User: What is the target, and where is its site?

Model: It is known as a coil containing protein, and this sequence may be just one domain of it. The site spans two helical stretches and the loop between them, offering basic, polar and aromatic side chains.

User: Here is the target: MKKYPQEKFNSVNQYMNELEETIEILELEISRLKIWRNENFFHNGTAIGHMNMEYRTRLKKEVARLREELKDRDETRKLFDSTYEK

And here is the starting design, a 91-residue minibinder: GLLPQDEAVVARVVAGLREDALEDLGWGIKIDRVVDTVREEREEAIDYVPAWVRETGSGSPADLDARAARIADAIRRQIDDVLDELERRYR

Folding the sequences together gives this model.
Amino acid sequence: MKKYPQEKFNSVNQYMNELEETIEILELEISRLKIWRNENFFHNGTAIGHMNMEYRTRLKKEVARLREELKDRDETRKLFDSTYEK
Amino acid sequence: GLLPQDEAVVARVVAGLREDALEDLGWGIKIDRVVDTVREEREEAIDYVPAWVRETGSGSPADLDARAARIADAIRRQIDDVLDELERRYR
């Protein structure tokens, strides 16, 4: 009977938790930056408003990247679980 | 019936959300996620419209509300067309 490699399982779970926390923080910041989107749409925008919208776009891309990494790690965890679940 | 300044705002909202969606798709974000984001941001832009109409308009409260409703309807219709286009292209 194979023993569950606890160290590897704990490392994957901890990393996934860290990704989820990072995503939550970034999504809150993306939400806070919405004020600049409406200012740009309705008031012709400012240099600061455009810079904040570019930053918001970079944050959205980072969230997308982190969600893909989270999916990849979850797939690895499921494979790992199926290998050791008996 | 939209005023020219209202058409300009609708155009900016629609173009901005469309360009953001296309950029997200180009970065590999999944179509379902992009569509959800566009819908959320559409409604947030619409929520701003009554305040903007009061800031830029004159007339009775009923006239301002009707103007705001026409702007909101235009944004919804045009964004729905954008979403239909994107789903046909990327799904």

Each mutant is compared with the template, meaning the best design so far, and all substitutions are in the binder. How firm are the answers?

Model: However believable they look, the structures and binding effects are all computed, not measured. The starting design has no reliably modelled position on the target.

User: Sort Glu41Arg into one of three bins: stronger binder, weaker binder, or no change.

Model: Weaker, by prediction. This reverses a charge in the binder's second helix, but neither version docks convincingly, so no contact explains it.

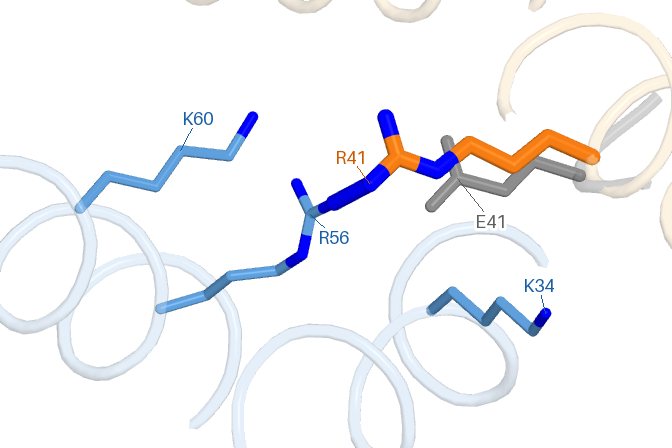
Glu41Arg near the target's Lys34, Arg56 and Lys60, with the old side chain gray, the new one orange and target residues blue. Dashes in these pictures mark polar contacts in a single prediction; only those that persist from model to model count as bonds in the text.

User: Is Val9His a gain or a loss?

Model: A predicted loss. A small hydrophobic residue in the first helix becomes a polar ring, and the binder's placement stays uncertain.

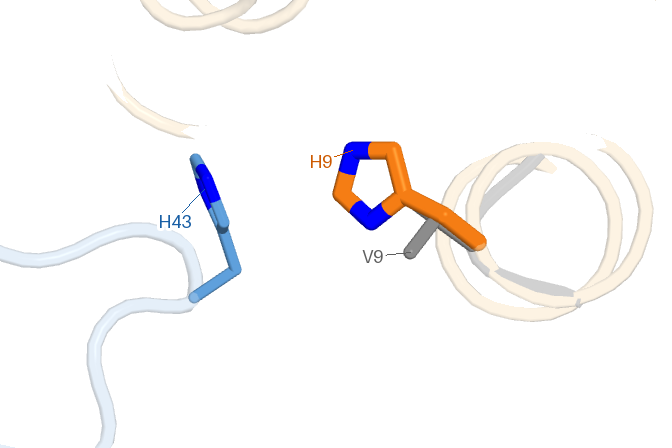
Val9His with the target's His43.

User: Does Ala8Glu + Tyr48His improve on the template?

Model: No, it is a predicted step backward. The first helix gains an acid and the second trades one ring for another, with no dependable contacts to separate their effects.

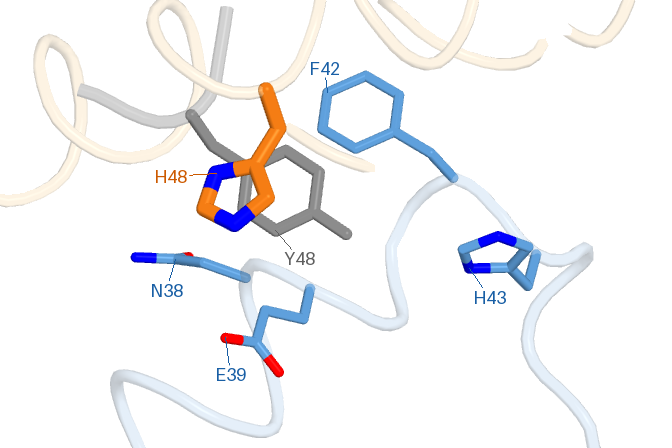
Tyr48His with the target's Asn38, Glu39, Phe42 and His43.

User: Which bin for Asp20Gln + Glu44Gln?

Model: Weaker binder, as modelled. Each of the first two helices loses a negative charge, and the docking remains unresolved.

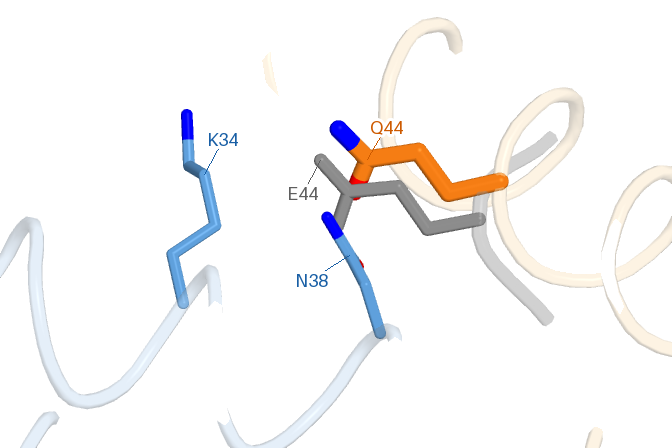
Glu44Gln with the target's Lys34 and Asn38.

User: Gain or loss for Glu44Lys?

Model: A computed loss. Added positive charge might suit a basic site poorly, though there is no trustworthy complex to check that against.

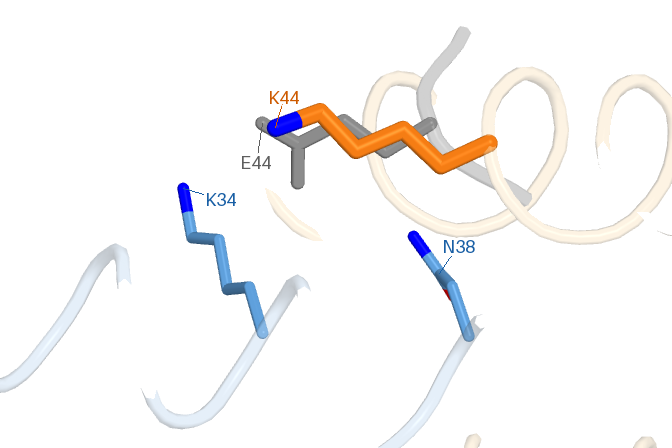
Glu44Lys with the target's Lys34 and Asn38.

User: Is Asp20Ala an improvement?

Model: No, predicted binding slips. Alanine favors helices, so the missing acid is a likelier cause than the fold, but the binder's position is still unclear.

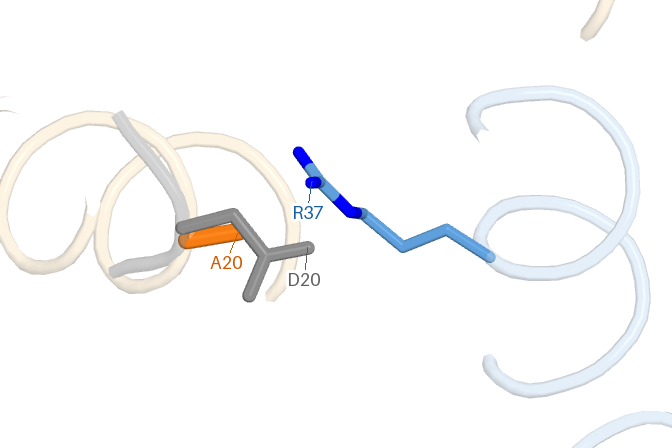
Asp20Ala with the target's Arg37.

User: Where would you sort Asp20Pro?

Model: Among the predicted weaker binders, again without a settled placement. Proline removes the same acid and may also kink the first helix.

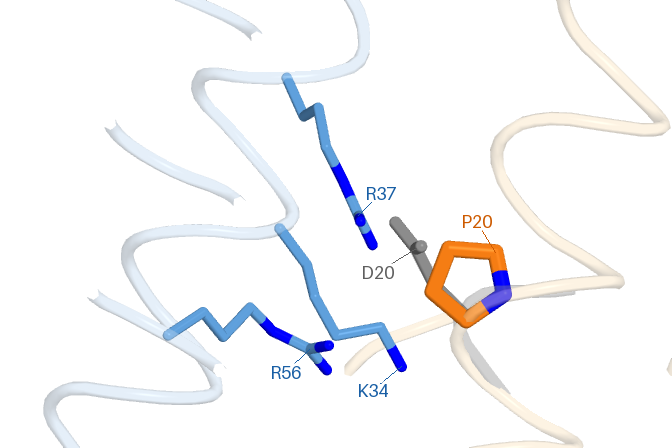
Asp20Pro with the target's Lys34, Arg37 and Arg56.

User: Is Tyr48Gln a gain or a loss?

Model: A predicted gain, and it becomes the template. The binder now docks in a definite way. Gln48, in the second helix, hydrogen bonds to the backbone of the target's Asn38 and Phe41 and rests against its Phe41 and Phe42. Perhaps a nonaromatic side chain fits beside this loop more easily than a ring.

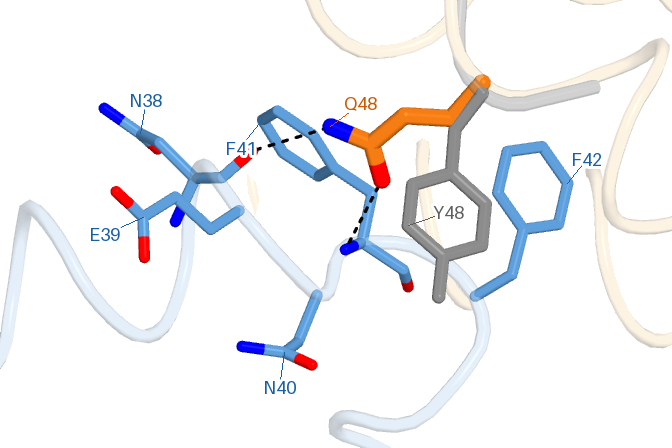
Tyr48Gln with the target's Asn38, Glu39, Asn40, Phe41 and Phe42.

User: Does Leu17Tyr + Glu23Asp + Glu41Arg improve on that?

Model: No, it is a large predicted step backward, and the docking falls apart. In the template, Leu17 lies against the target's Phe41, Glu23 pairs with its Lys60, and Glu41 forms salt bridges with its Lys34 and Arg37. Arginine would face like charges there, though any of the three substitutions could contribute.

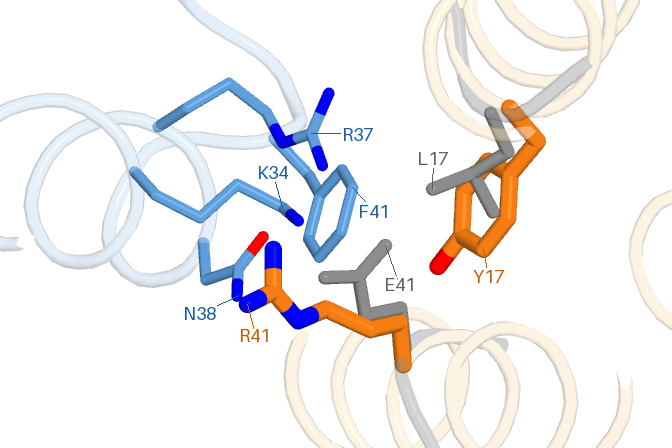
Glu41Arg and Leu17Tyr with the target's Lys34, Arg37, Asn38 and Phe41.

User: Which bin for Leu17Ser + Asp24Lys + Ala45Asp?

Model: Much weaker, by prediction, with no stable placement left. The binder's Leu17 and Ala45 both touch the target's Phe41, and Asp24 pairs with its Lys60. The mutant puts polar groups beside an aromatic ring and lysine beside lysine, each a plausible cost.

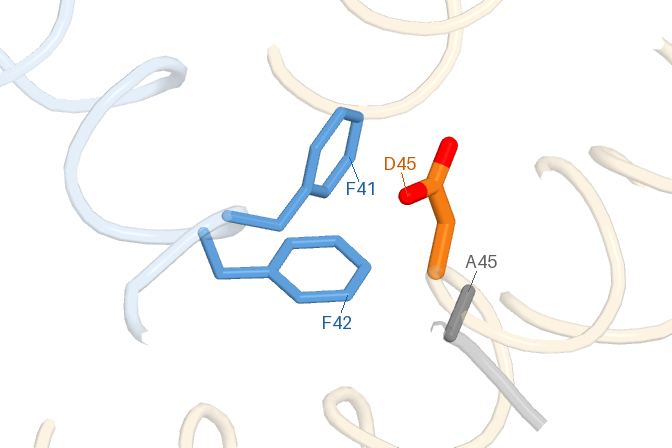
Ala45Asp with the target's Phe41 and Phe42.

User: Gain or loss for Glu44Gln alone?

Model: Seemingly neither; a predicted wash, so the template stays. Both side chains hydrogen bond to the target's Asn38, which suggests that this contact needs no charge.

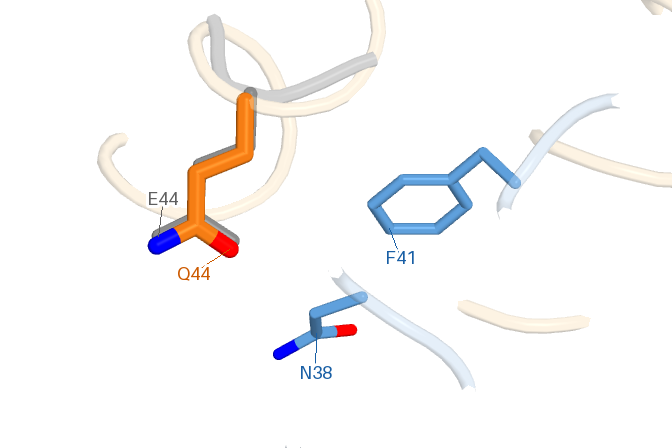
Glu44Gln with the target's Asn38 and Phe41.

User: Is Arg12Gln + Gln48Met an improvement?

Model: No, predicted binding drops sharply and the placement becomes unreliable. The template's Arg12 hydrogen bonds to the backbone of the target's Phe42 and touches its Gly45, while Gln48 also bonds to the backbone. Glutamine is shorter than arginine and methionine lacks the amide, so two holds on the loop may weaken together.

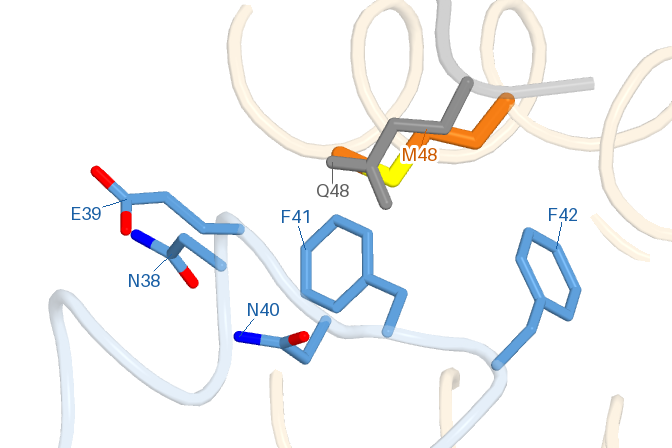
Gln48Met with the target's Asn38, Glu39, Asn40, Phe41 and Phe42.

User: How would you sort Val9Ala?

Model: No predicted change, and Val9 stays. Alanine still touches the target's Phe42, as does the binder's Ile71 now. The binder's Asp20 gains salt bridges to the target's Arg56 and Lys60, while Asp24 loses its bridge and Arg12 its backbone bond. These shifts may cancel out.

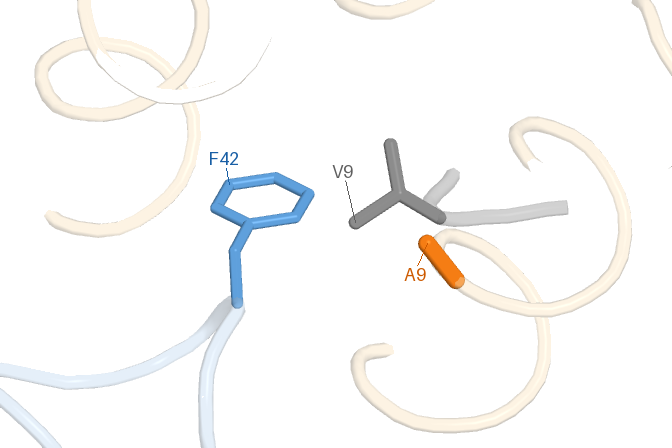
Val9Ala with the target's Phe42.

User: Is Glu23Ser + Glu41Val a gain or a loss?

Model: A heavy predicted loss, leaving no credible docking. It removes the acids that pair with the target's Lys60, Lys34 and Arg37, and neither replacement can form a salt bridge.

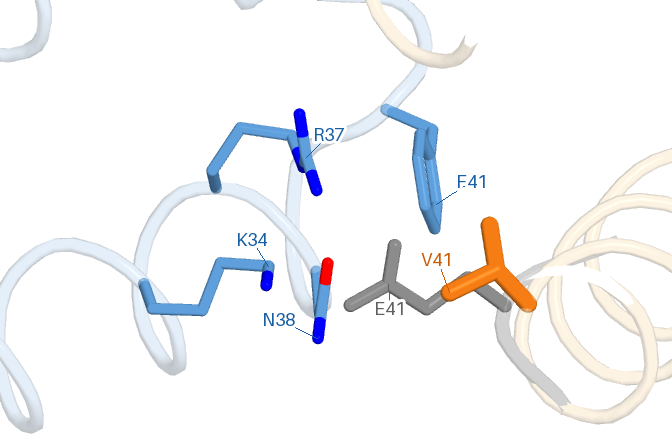
Glu41Val with the target's Lys34, Arg37, Asn38 and Phe41.

User: Does Glu41Leu alone improve on the template?

Model: No, it is computed to be far worse, and this substitution is enough to unsettle the complex. Leucine cannot replace glutamate's salt bridges to the target's Lys34 and Arg37 or its hydrogen bond to Asn38. Since every mutant that replaces Glu41 fares worse, the acid itself probably matters.

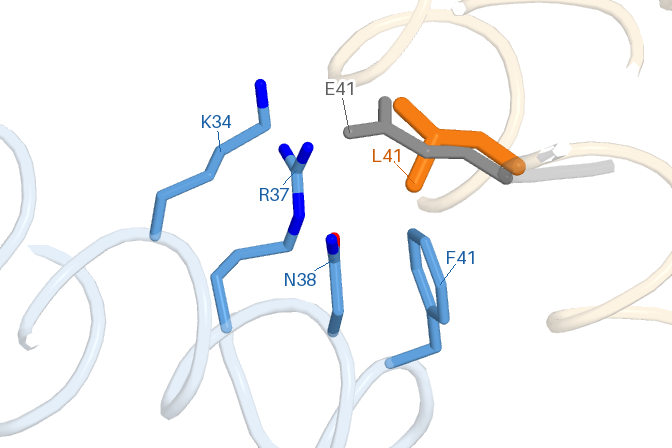
Glu41Leu with the target's Lys34, Arg37, Asn38 and Phe41.

User: Which bin for Val13Ile + Trp52Tyr?

Model: Stronger binder, as modelled, and both substitutions enter the template. In the first helix, Val13 touches only the target's Phe41, whereas the longer isoleucine reaches Phe42 too. Tyr52, in the second, keeps tryptophan's contact with Phe42. The binder's Asp20 gains bridges to the target's Arg56 and Lys60 as Asp24 loses its own, and Arg12 trades its backbone bond for contact with the target's Asn44. A snugger fit around the two rings is plausible, but the credit cannot be divided.

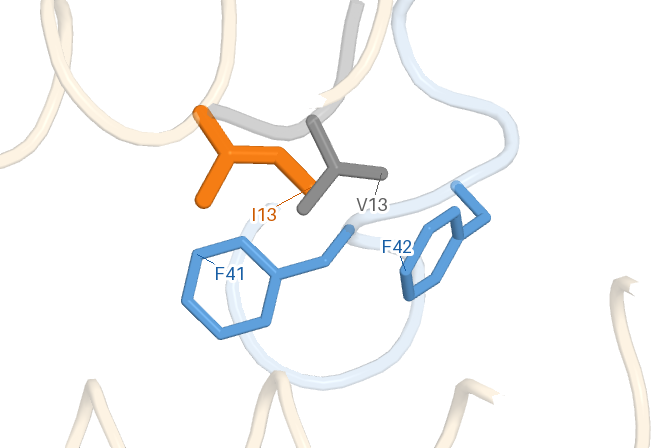
Val13Ile with the target's Phe41 and Phe42.

User: Gain or loss for Glu23Gln + Glu44Ala + Gln48Leu?

Model: A predicted gain, and all three are carried forward. Leu48 gives up glutamine's backbone bonds but nestles against the target's Glu39, Phe41 and Phe42, so those bonds appear dispensable. Gln23 holds the target's Lys60 by a hydrogen bond in place of a salt bridge, and the binder's position 44 only grazes the target before and after. The binder's Asp24 regains Lys60, and its Trp27 settles against Lys60 and Lys61. Better nonpolar packing may explain the result, though no substitution is isolated.

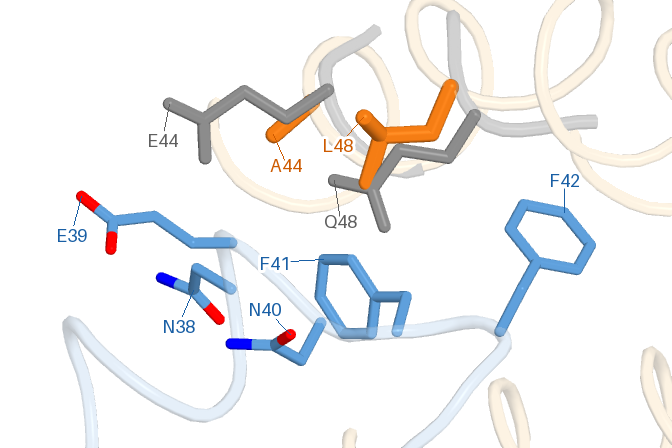
Gln48Leu and Glu44Ala with the target's Asn38, Glu39, Asn40, Phe41 and Phe42.

User: Is Thr37Val + Glu55Leu an improvement?

Model: No, it is a large predicted setback, with the placement lost. Both sit in the second helix, where Thr37 only brushes the target's Lys34 and Glu55 hydrogen bonds to its His43. Leucine cannot make that bond, so it is the likelier culprit, though valine is not cleared.

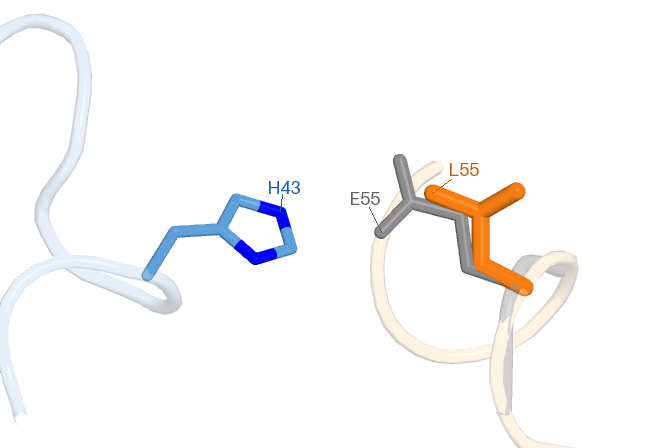
Glu55Leu with the target's His43.

User: Where would you sort Trp27Phe?

Model: With the predicted stronger binders, so it becomes the template. Either ring, on the first helix, lies against the target's Lys60, Lys61 and Ala64. The smaller one may fit the lysines' hydrocarbon stems better, but the unchanged contacts do not explain the gain.

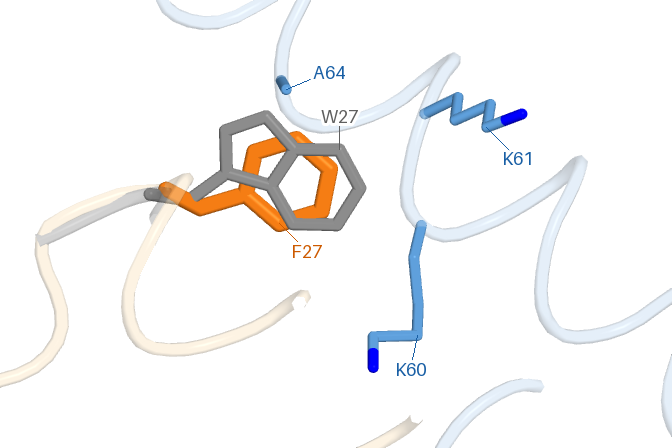
Trp27Phe with the target's Lys60, Lys61 and Ala64.

User: Which design is best overall?

Model: That last mutant, which differs from the start by Val13Ile + Glu23Gln + Trp27Phe + Glu44Ala + Tyr48Leu + Trp52Tyr. It is predicted to bind far better, with a well-defined interface.

Its sequence is: GLLPQDEAVVARIVAGLREDALQDLGFGIKIDRVVDTVREEREAAIDLVPAYVRETGSGSPADLDARAARIADAIRRQIDDVLDELERRYR

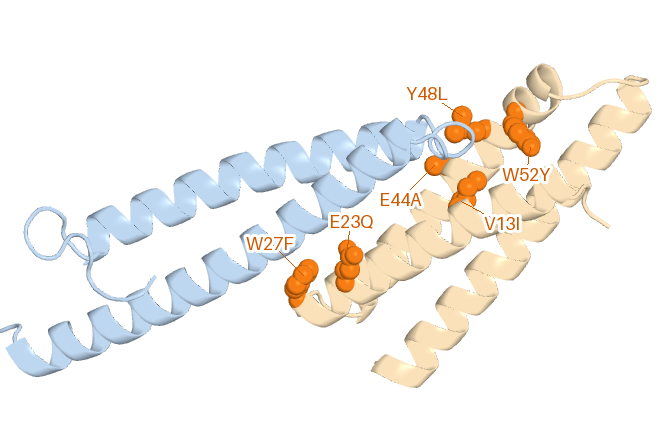
The whole final complex, with the target pale blue, the binder pale orange and side chains that differ from the start as orange spheres.

User: What does this target want from a binder?

Model: The predictions favor a hydrophobic cradle for the target's Phe41 and Phe42, made by the binder's Val9, Ile13, Leu17, Ala45, Leu48, Val49, Tyr52 and Ile71. Position 48 does well with glutamine or leucine. Around the cradle, the binder's Arg12 hydrogen bonds to the target's Asn44 and Phe41 backbone, and its Glu55 to His43.

They also favor acids facing the target's basic helices: Glu41 for Lys34 and Arg37, Asp20 for Arg37, Arg56 and Lys60, and Asp24 for Lys60. Nearby, a neutral amide serves at binder position 23 and phenylalanine is preferred to tryptophan at 27, while position 44 needs no charge.

The predictions argue most clearly against removing the binder's Glu41, and also against replacing Asp20. More tentatively, since the evidence comes mostly from combined substitutions, they disfavor positive charges facing the basic helices, small polar or charged residues in the cradle, and the loss of Arg12 or Glu55.